Interviewer: The target is Amphinase-2 from Lithobates pipiens: KPKEDREWEKFKTKHITSQSVADFNCNRTMNDPAYTPDGQCKPINTFIHSTTGPVKEICRRATGRVNKSSTQQFTLTTCKNPIRCKYSQSNTTNFICITCRDNYPVHFVKTGKC

The starting binder is an antibody Fv: VH: EVQLVQSGAEVKKPGASVKVSCKASGYTFTNNAIHWVRQAPGQGLEWIGGIRAYNGKTFYRRKFQGRVTMTADTSTSTVYMELSSLRSEDTAVYYCARPVVTEIHDKTYWGQGTLVTVSS VL: DVQVTQSPSSLSASVGDRVTITCRSSQSLLDRLGNDFLSWYLHKPGKAPQLLIYEADSLTSGVPDRFSGSGSGTDFTLTISSLQPEDFATYYCQQTLNYPRTFGQGTKVEIK

Predicted starting complex, target first:
Amino acid sequence: KPKEDREWEKFKTKHITSQSVADFNCNRTMNDPAYTPDGQCKPINTFIHSTTGPVKEICRRATGRVNKSSTQQFTLTTCKNPIRCKYSQSNTTNFICITCRDNYPVHFVKTGKC
Amino acid sequence: EVQLVQSGAEVKKPGASVKVSCKASGYTFTNNAIHWVRQAPGQGLEWIGGIRAYNGKTFYRRKFQGRVTMTADTSTSTVYMELSSLRSEDTAVYYCARPVVTEIHDKTYWGQGTLVTVSS
Amino acid sequence: DVQVTQSPSSLSASVGDRVTITCRSSQSLLDRLGNDFLSWYLHKPGKAPQLLIYEADSLTSGVPDRFSGSGSGTDFTLTISSLQPEDFATYYCQQTLNYPRTFGQGTKVEIK
């Protein structure tokens, strides 16, 4: 409920999607005003095609602010390298490295293990 | 590194126009916007408007509508703000800024400011 | 236009004090993705404004952790847990959900 709860809500919003890989479109998603409220293109973002539970489980036993590797692989879409706000899209299946604040994911570090 | 470099100070008479430039470097100009903010002596910050670099789309605060024109030149990575029909209350420091892009670029980058003085 | 109103307009404080500034928006700043589009700036004469907090509670990198933001929707708070000499300045909130972007009128924090 404090600041930590809001960081997890933002992580979910920014990095977890219920869309299938087949339906996911970087240009549509990354240019949605909610992702770019000033009409500016975020340089990179990775989306995890998952429900929130498996992602949250990565941080289950974390204490403090620490980076953790997932033990399972996730289907991922990375939107990157925009030119005039048009993105390159990369779909992969891999582990993820995230920052936990206690039991909550708060930052996406990279695709792959830490 | 991201830099925004503005044109120098201007002294104008009431009724004239001023055009302030803001040259950007250190990032992909066409992926971003530039906003303009001013501060008159003894006053708070005032948002004037913004421009999306790649297509020139502008948004202006209503009180400036009809007096302000913002343009972007992608070949020189430069934004211009022109304010016409100047009055003494337009005396202010004018800043260009690149708004925050979120967690990767979580800073607003500001030009050094341009003092515009309107006096008879 | 979305109006944002700060309180107080000014305050006097000593080094080490806890300072709280509020910002109230005439419309909700919460978007459909759960982000609150409210920023806090610090401004000193002769310098460009400095972003402290974006999206209501996200601390800008390089800003000391004595600064924190809270709130959602229409009511927001900037807190300085232990005021330092460099924190005497004017603070502004700005809503960044709607055009035109709008600043609060400012809160001047002065040394007592």

What is the site like?

Designer: One part is a basic helical stretch containing R6, K10 and K14. The rest is mainly loops, spanning D32 to P43 and P82 to C85. Every structure and outcome here is a computational prediction, with no measurement behind it. Numbering runs sequentially along each chain, without an antibody scheme, and each design is compared with the best so far, the reference.

Interviewer: What does heavy-chain T30→A do in CDR-H1?

Designer: The predicted effect is neutral, so the reference stays. Threonine rests against target R84, while the smaller alanine only grazes R84 and C85. That packing appears dispensable.

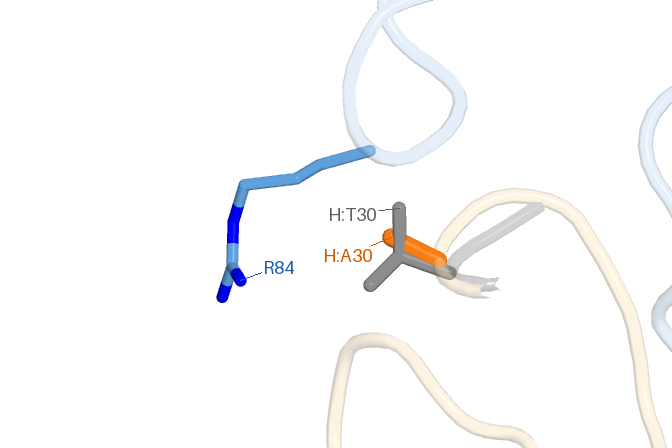
Heavy-chain T30→A beside target R84, with the old side chain gray, the new one orange and the target blue. The close-ups each come from a single predicted structure, whose polar contacts are dashed; the text goes by what most predictions agree on, which may be fewer bonds.

Interviewer: And heavy-chain N32→F, in the same loop?

Designer: The predicted effect is strongly negative, and asparagine stays. It lies against target Q40 and hydrogen-bonds to it. Phenylalanine is bulkier and its side chain cannot make that bond, which may explain the loss, but this design has no reliable modelled arrangement to inspect.

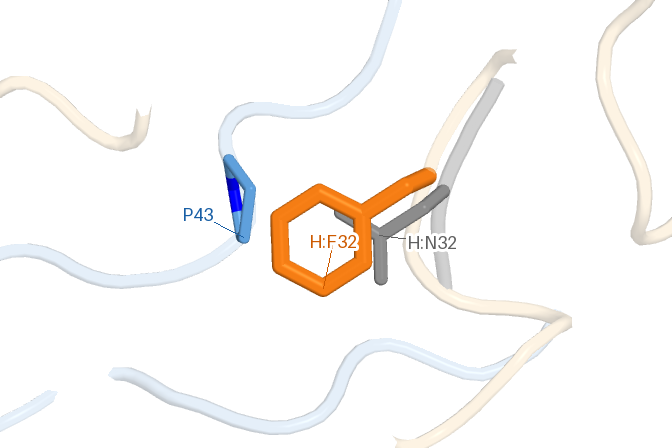
Heavy-chain N32→F with target P43, the old binder overlaid on the new pose.

Interviewer: What about heavy-chain T102→E in CDR-H3?

Designer: It has a negative predicted effect and is dropped. Threonine hardly reaches target K42, whereas glutamate forms a salt bridge with target K14. However, heavy-chain R52 and Y54 lose hydrogen bonds to target G39 and R84, respectively. Shifts elsewhere may outweigh the new charge pair.

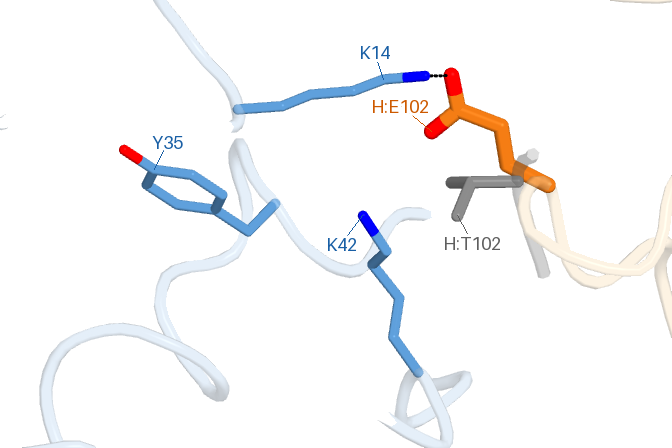
Heavy-chain T102→E with target K14, Y35 and K42.

Interviewer: How does light-chain E55→D fare in CDR-L2?

Designer: The prediction is negative, so glutamate remains. It sits just within reach of target K10 and K14. Aspartate keeps the charge on a shorter side chain, perhaps too short for those lysines, though its placement is too uncertain to tell.

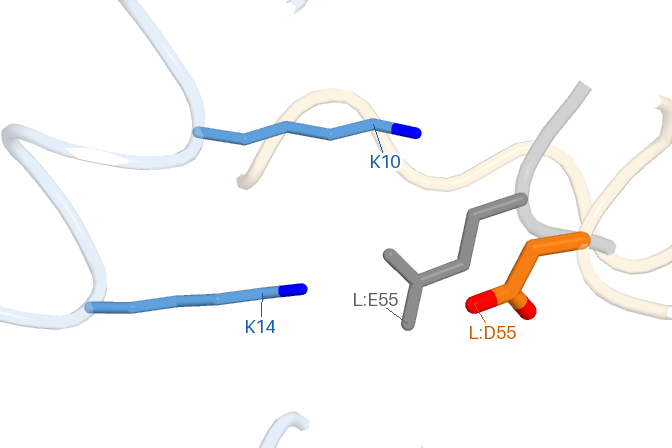
Light-chain E55→D with target K10 and K14.

Interviewer: What happens with heavy-chain V101→Y in CDR-H3?

Designer: The prediction is essentially unchanged, and valine stays. Valine touches target Q40, while tyrosine spreads along Q40, C41, K42 and P43. Meanwhile, heavy-chain N31 loses hydrogen bonds to the target backbone at R84 and C85, possibly offsetting the broader packing.

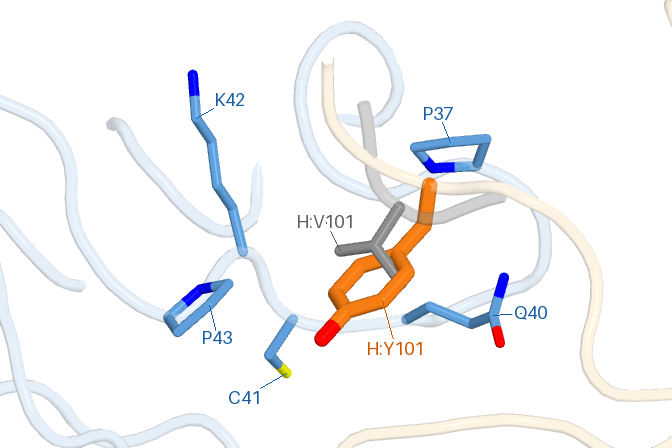
Heavy-chain V101→Y with target P37 and Q40 through P43.

Interviewer: And light-chain S58→N in CDR-L2?

Designer: Its predicted effect is neutral, leaving the reference in place. Neither residue touches the target consistently. Neighbouring light-chain D57 gains a salt bridge to target K3, but the contact shifts bring no net advantage.

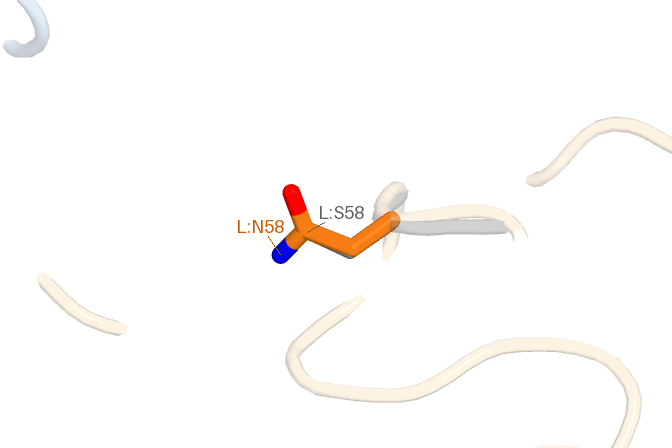
Light-chain S58→N, the old binder overlaid on the new pose, with no target residue near enough to draw.

Interviewer: What does light-chain F37→R do in CDR-L1?

Designer: The predicted effect is positive, and this design becomes the reference. Phenylalanine only skims target P37, while arginine settles against it. No salt bridge appears, so the benefit may come from a long, flexible side chain fitting against the proline ring.

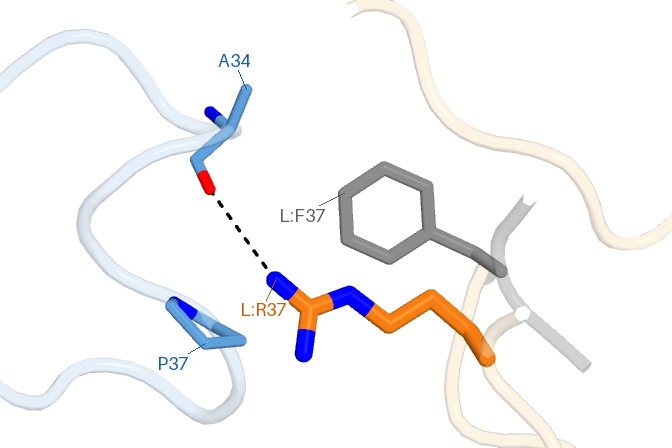
Light-chain F37→R with target A34 and P37.

Interviewer: How about light-chain L33→W, in that loop?

Designer: That comes out negative in the prediction, so leucine is kept. Leucine nestles against target T13, A34 and Y35. Tryptophan keeps those contacts, reaches target K14 and hydrogen-bonds to the A34 backbone. Yet the heavy chain loses contacts at target D38, G39 and Q40, suggesting that the larger ring disturbs the fit elsewhere.

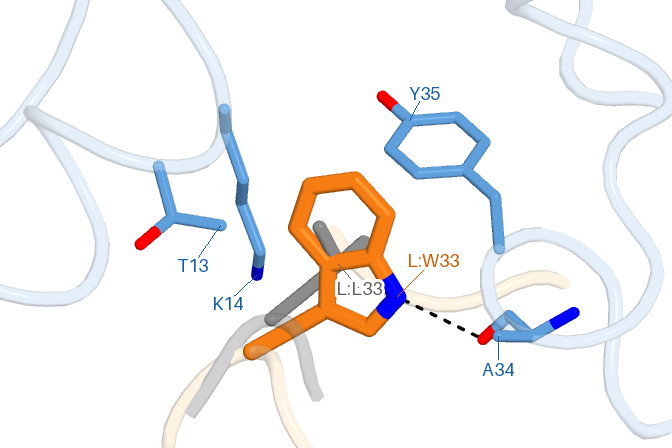
Light-chain L33→W with target T13, K14, A34 and Y35.

Interviewer: And light-chain L30→D, also in CDR-L1?

Designer: There is no appreciable predicted effect, and the reference holds. Leucine brushes target R6, while aspartate finds no lasting partner. Placing an acid near a basic patch does not guarantee a salt bridge.

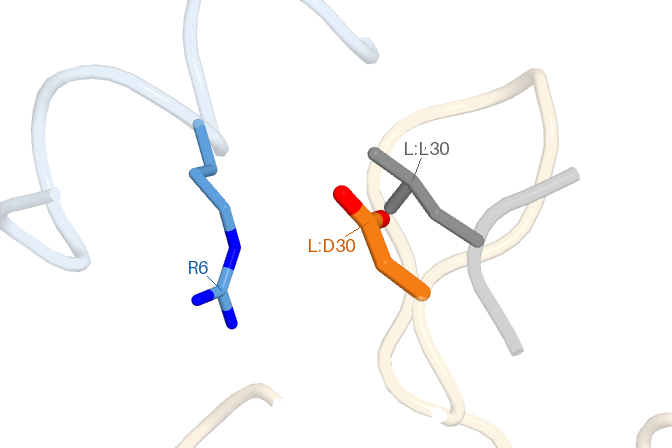
Light-chain L30→D with target R6.

Interviewer: Back in CDR-H3, what about heavy-chain V101→L?

Designer: The predicted effect is neutral, so it is not adopted. In the current reference, valine only lightly touches the target loop. Leucine sits more closely against target Q40 and K42, but heavy-chain V100 loses its backbone hydrogen bond to Q40. As with tyrosine, more packing brings no overall gain.

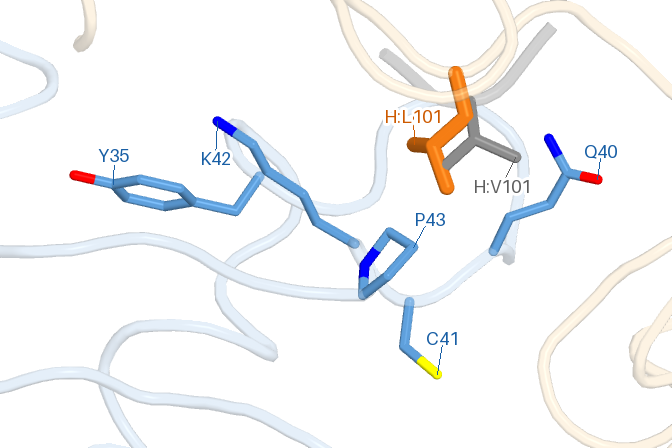
Heavy-chain V101→L with target Y35 and Q40 through P43.

Interviewer: What happens with heavy-chain T102→D?

Designer: Its predicted effect is positive, and it joins light-chain R37 in the reference. Threonine and aspartate both lie against target K42 here. Heavy-chain E103 gains a salt bridge to that lysine, and heavy-chain N32 a hydrogen bond to target Q40. A short acid may suit this basic spot better than glutamate, although the two changes are made on different references.

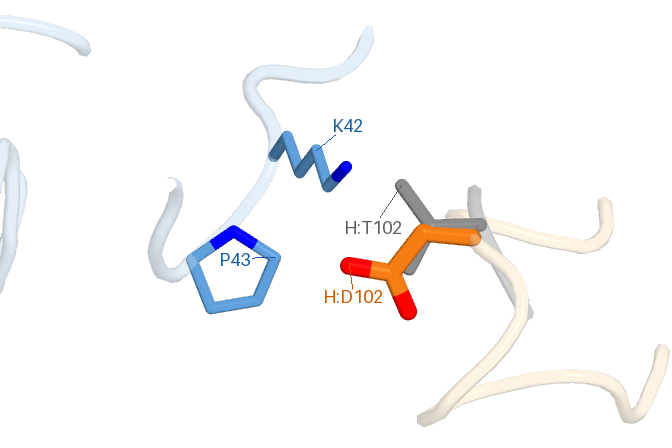
Heavy-chain T102→D with target K42 and P43.

Interviewer: And heavy-chain V100→N, in the same loop?

Designer: The prediction is positive, so this change is carried forward too. Both residues hydrogen-bond to target Q40 through their own backbone, which does not explain the gain. The benefit may be indirect: heavy-chain A33 now meets target G39, and heavy-chain H35 hydrogen-bonds to the backbone of target D38.

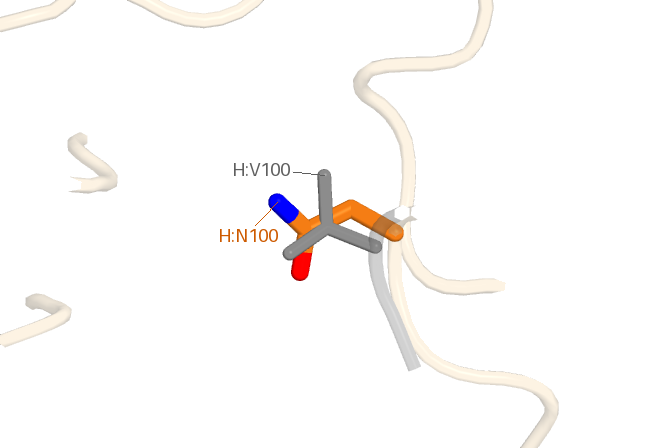
Heavy-chain V100→N, with no target residue near enough to draw.

Interviewer: How does light-chain D31→N fare in CDR-L1?

Designer: A positive predicted effect makes this the new reference. Aspartate scarcely contacts target A34, whereas asparagine hydrogen-bonds to its backbone. An amide can donate a hydrogen to a backbone carbonyl and a charged carboxylate cannot, which plausibly explains the difference.

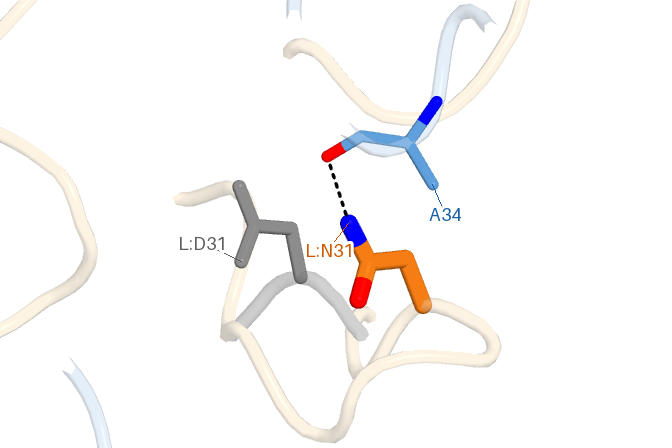
Light-chain D31→N with target A34.

Interviewer: What about heavy-chain N31→V in CDR-H1?

Designer: The predicted effect is negative, and asparagine stays. Valine preserves the backbone-to-backbone hydrogen bond with target C41 and still touches target P82. It loses the packing against C41 and the hydrogen bond to the P82 backbone, so the amide seems to matter, despite new light-chain contacts.

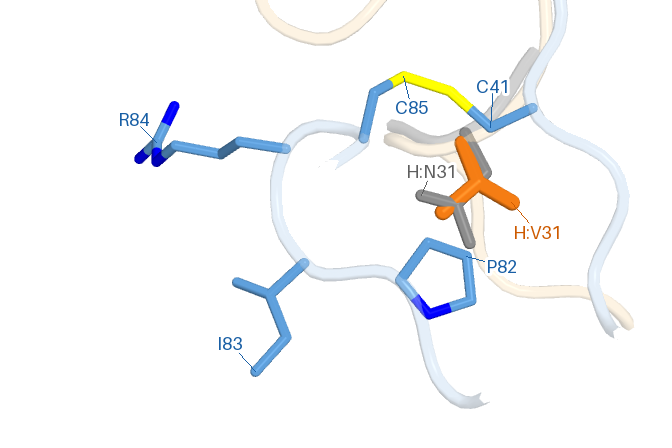
Heavy-chain N31→V with target C41 and P82 through C85.

Interviewer: Which design is best overall?

Designer: The one combining light-chain F37→R and D31→N with heavy-chain T102→D and V100→N. Against the start, the predicted effect is strongly positive, and the interface is modelled with confidence.

Its sequence is: VH: EVQLVQSGAEVKKPGASVKVSCKASGYTFTNNAIHWVRQAPGQGLEWIGGIRAYNGKTFYRRKFQGRVTMTADTSTSTVYMELSSLRSEDTAVYYCARPNVDEIHDKTYWGQGTLVTVSS VL: DVQVTQSPSSLSASVGDRVTITCRSSQSLLNRLGNDRLSWYLHKPGKAPQLLIYEADSLTSGVPDRFSGSGSGTDFTLTISSLQPEDFATYYCQQTLNYPRTFGQGTKVEIK

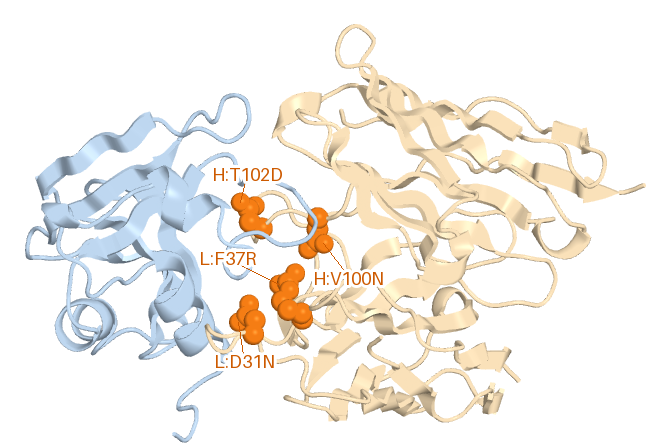
The whole final complex, with the target pale blue, the binder pale orange and the changed side chains as orange spheres.

Interviewer: So what does this target want from a binder?

Designer: The predictions favor hydrogen bonds along its loops, often to the backbone. Target Q40 is central, held by heavy-chain N32 and the backbones of heavy-chain A33, P99 and N100. Asparagine is favored at heavy-chain 31, 32 and 100, and at light-chain 31, facing target A34.

Around that core, they favor matching charges. Light-chain D36, E55 and D57 and heavy-chain E103 meet the target's R6, K10 and K14 patch, while a short acid at heavy-chain 102 lies against target K42. Light-chain R32 and R101 pair with target D32 and D38. For packing, they favor leucine at light-chain 33 and arginine at light-chain 37.

They argue against phenylalanine at heavy-chain 32, valine at heavy-chain 31, glutamate at heavy-chain 102, tryptophan at light-chain 33 and aspartate at light-chain 55. Extra bulk at heavy-chain 101 offers no predicted gain. A new contact seems most useful when it leaves the hydrogen bonds around the target's loops intact.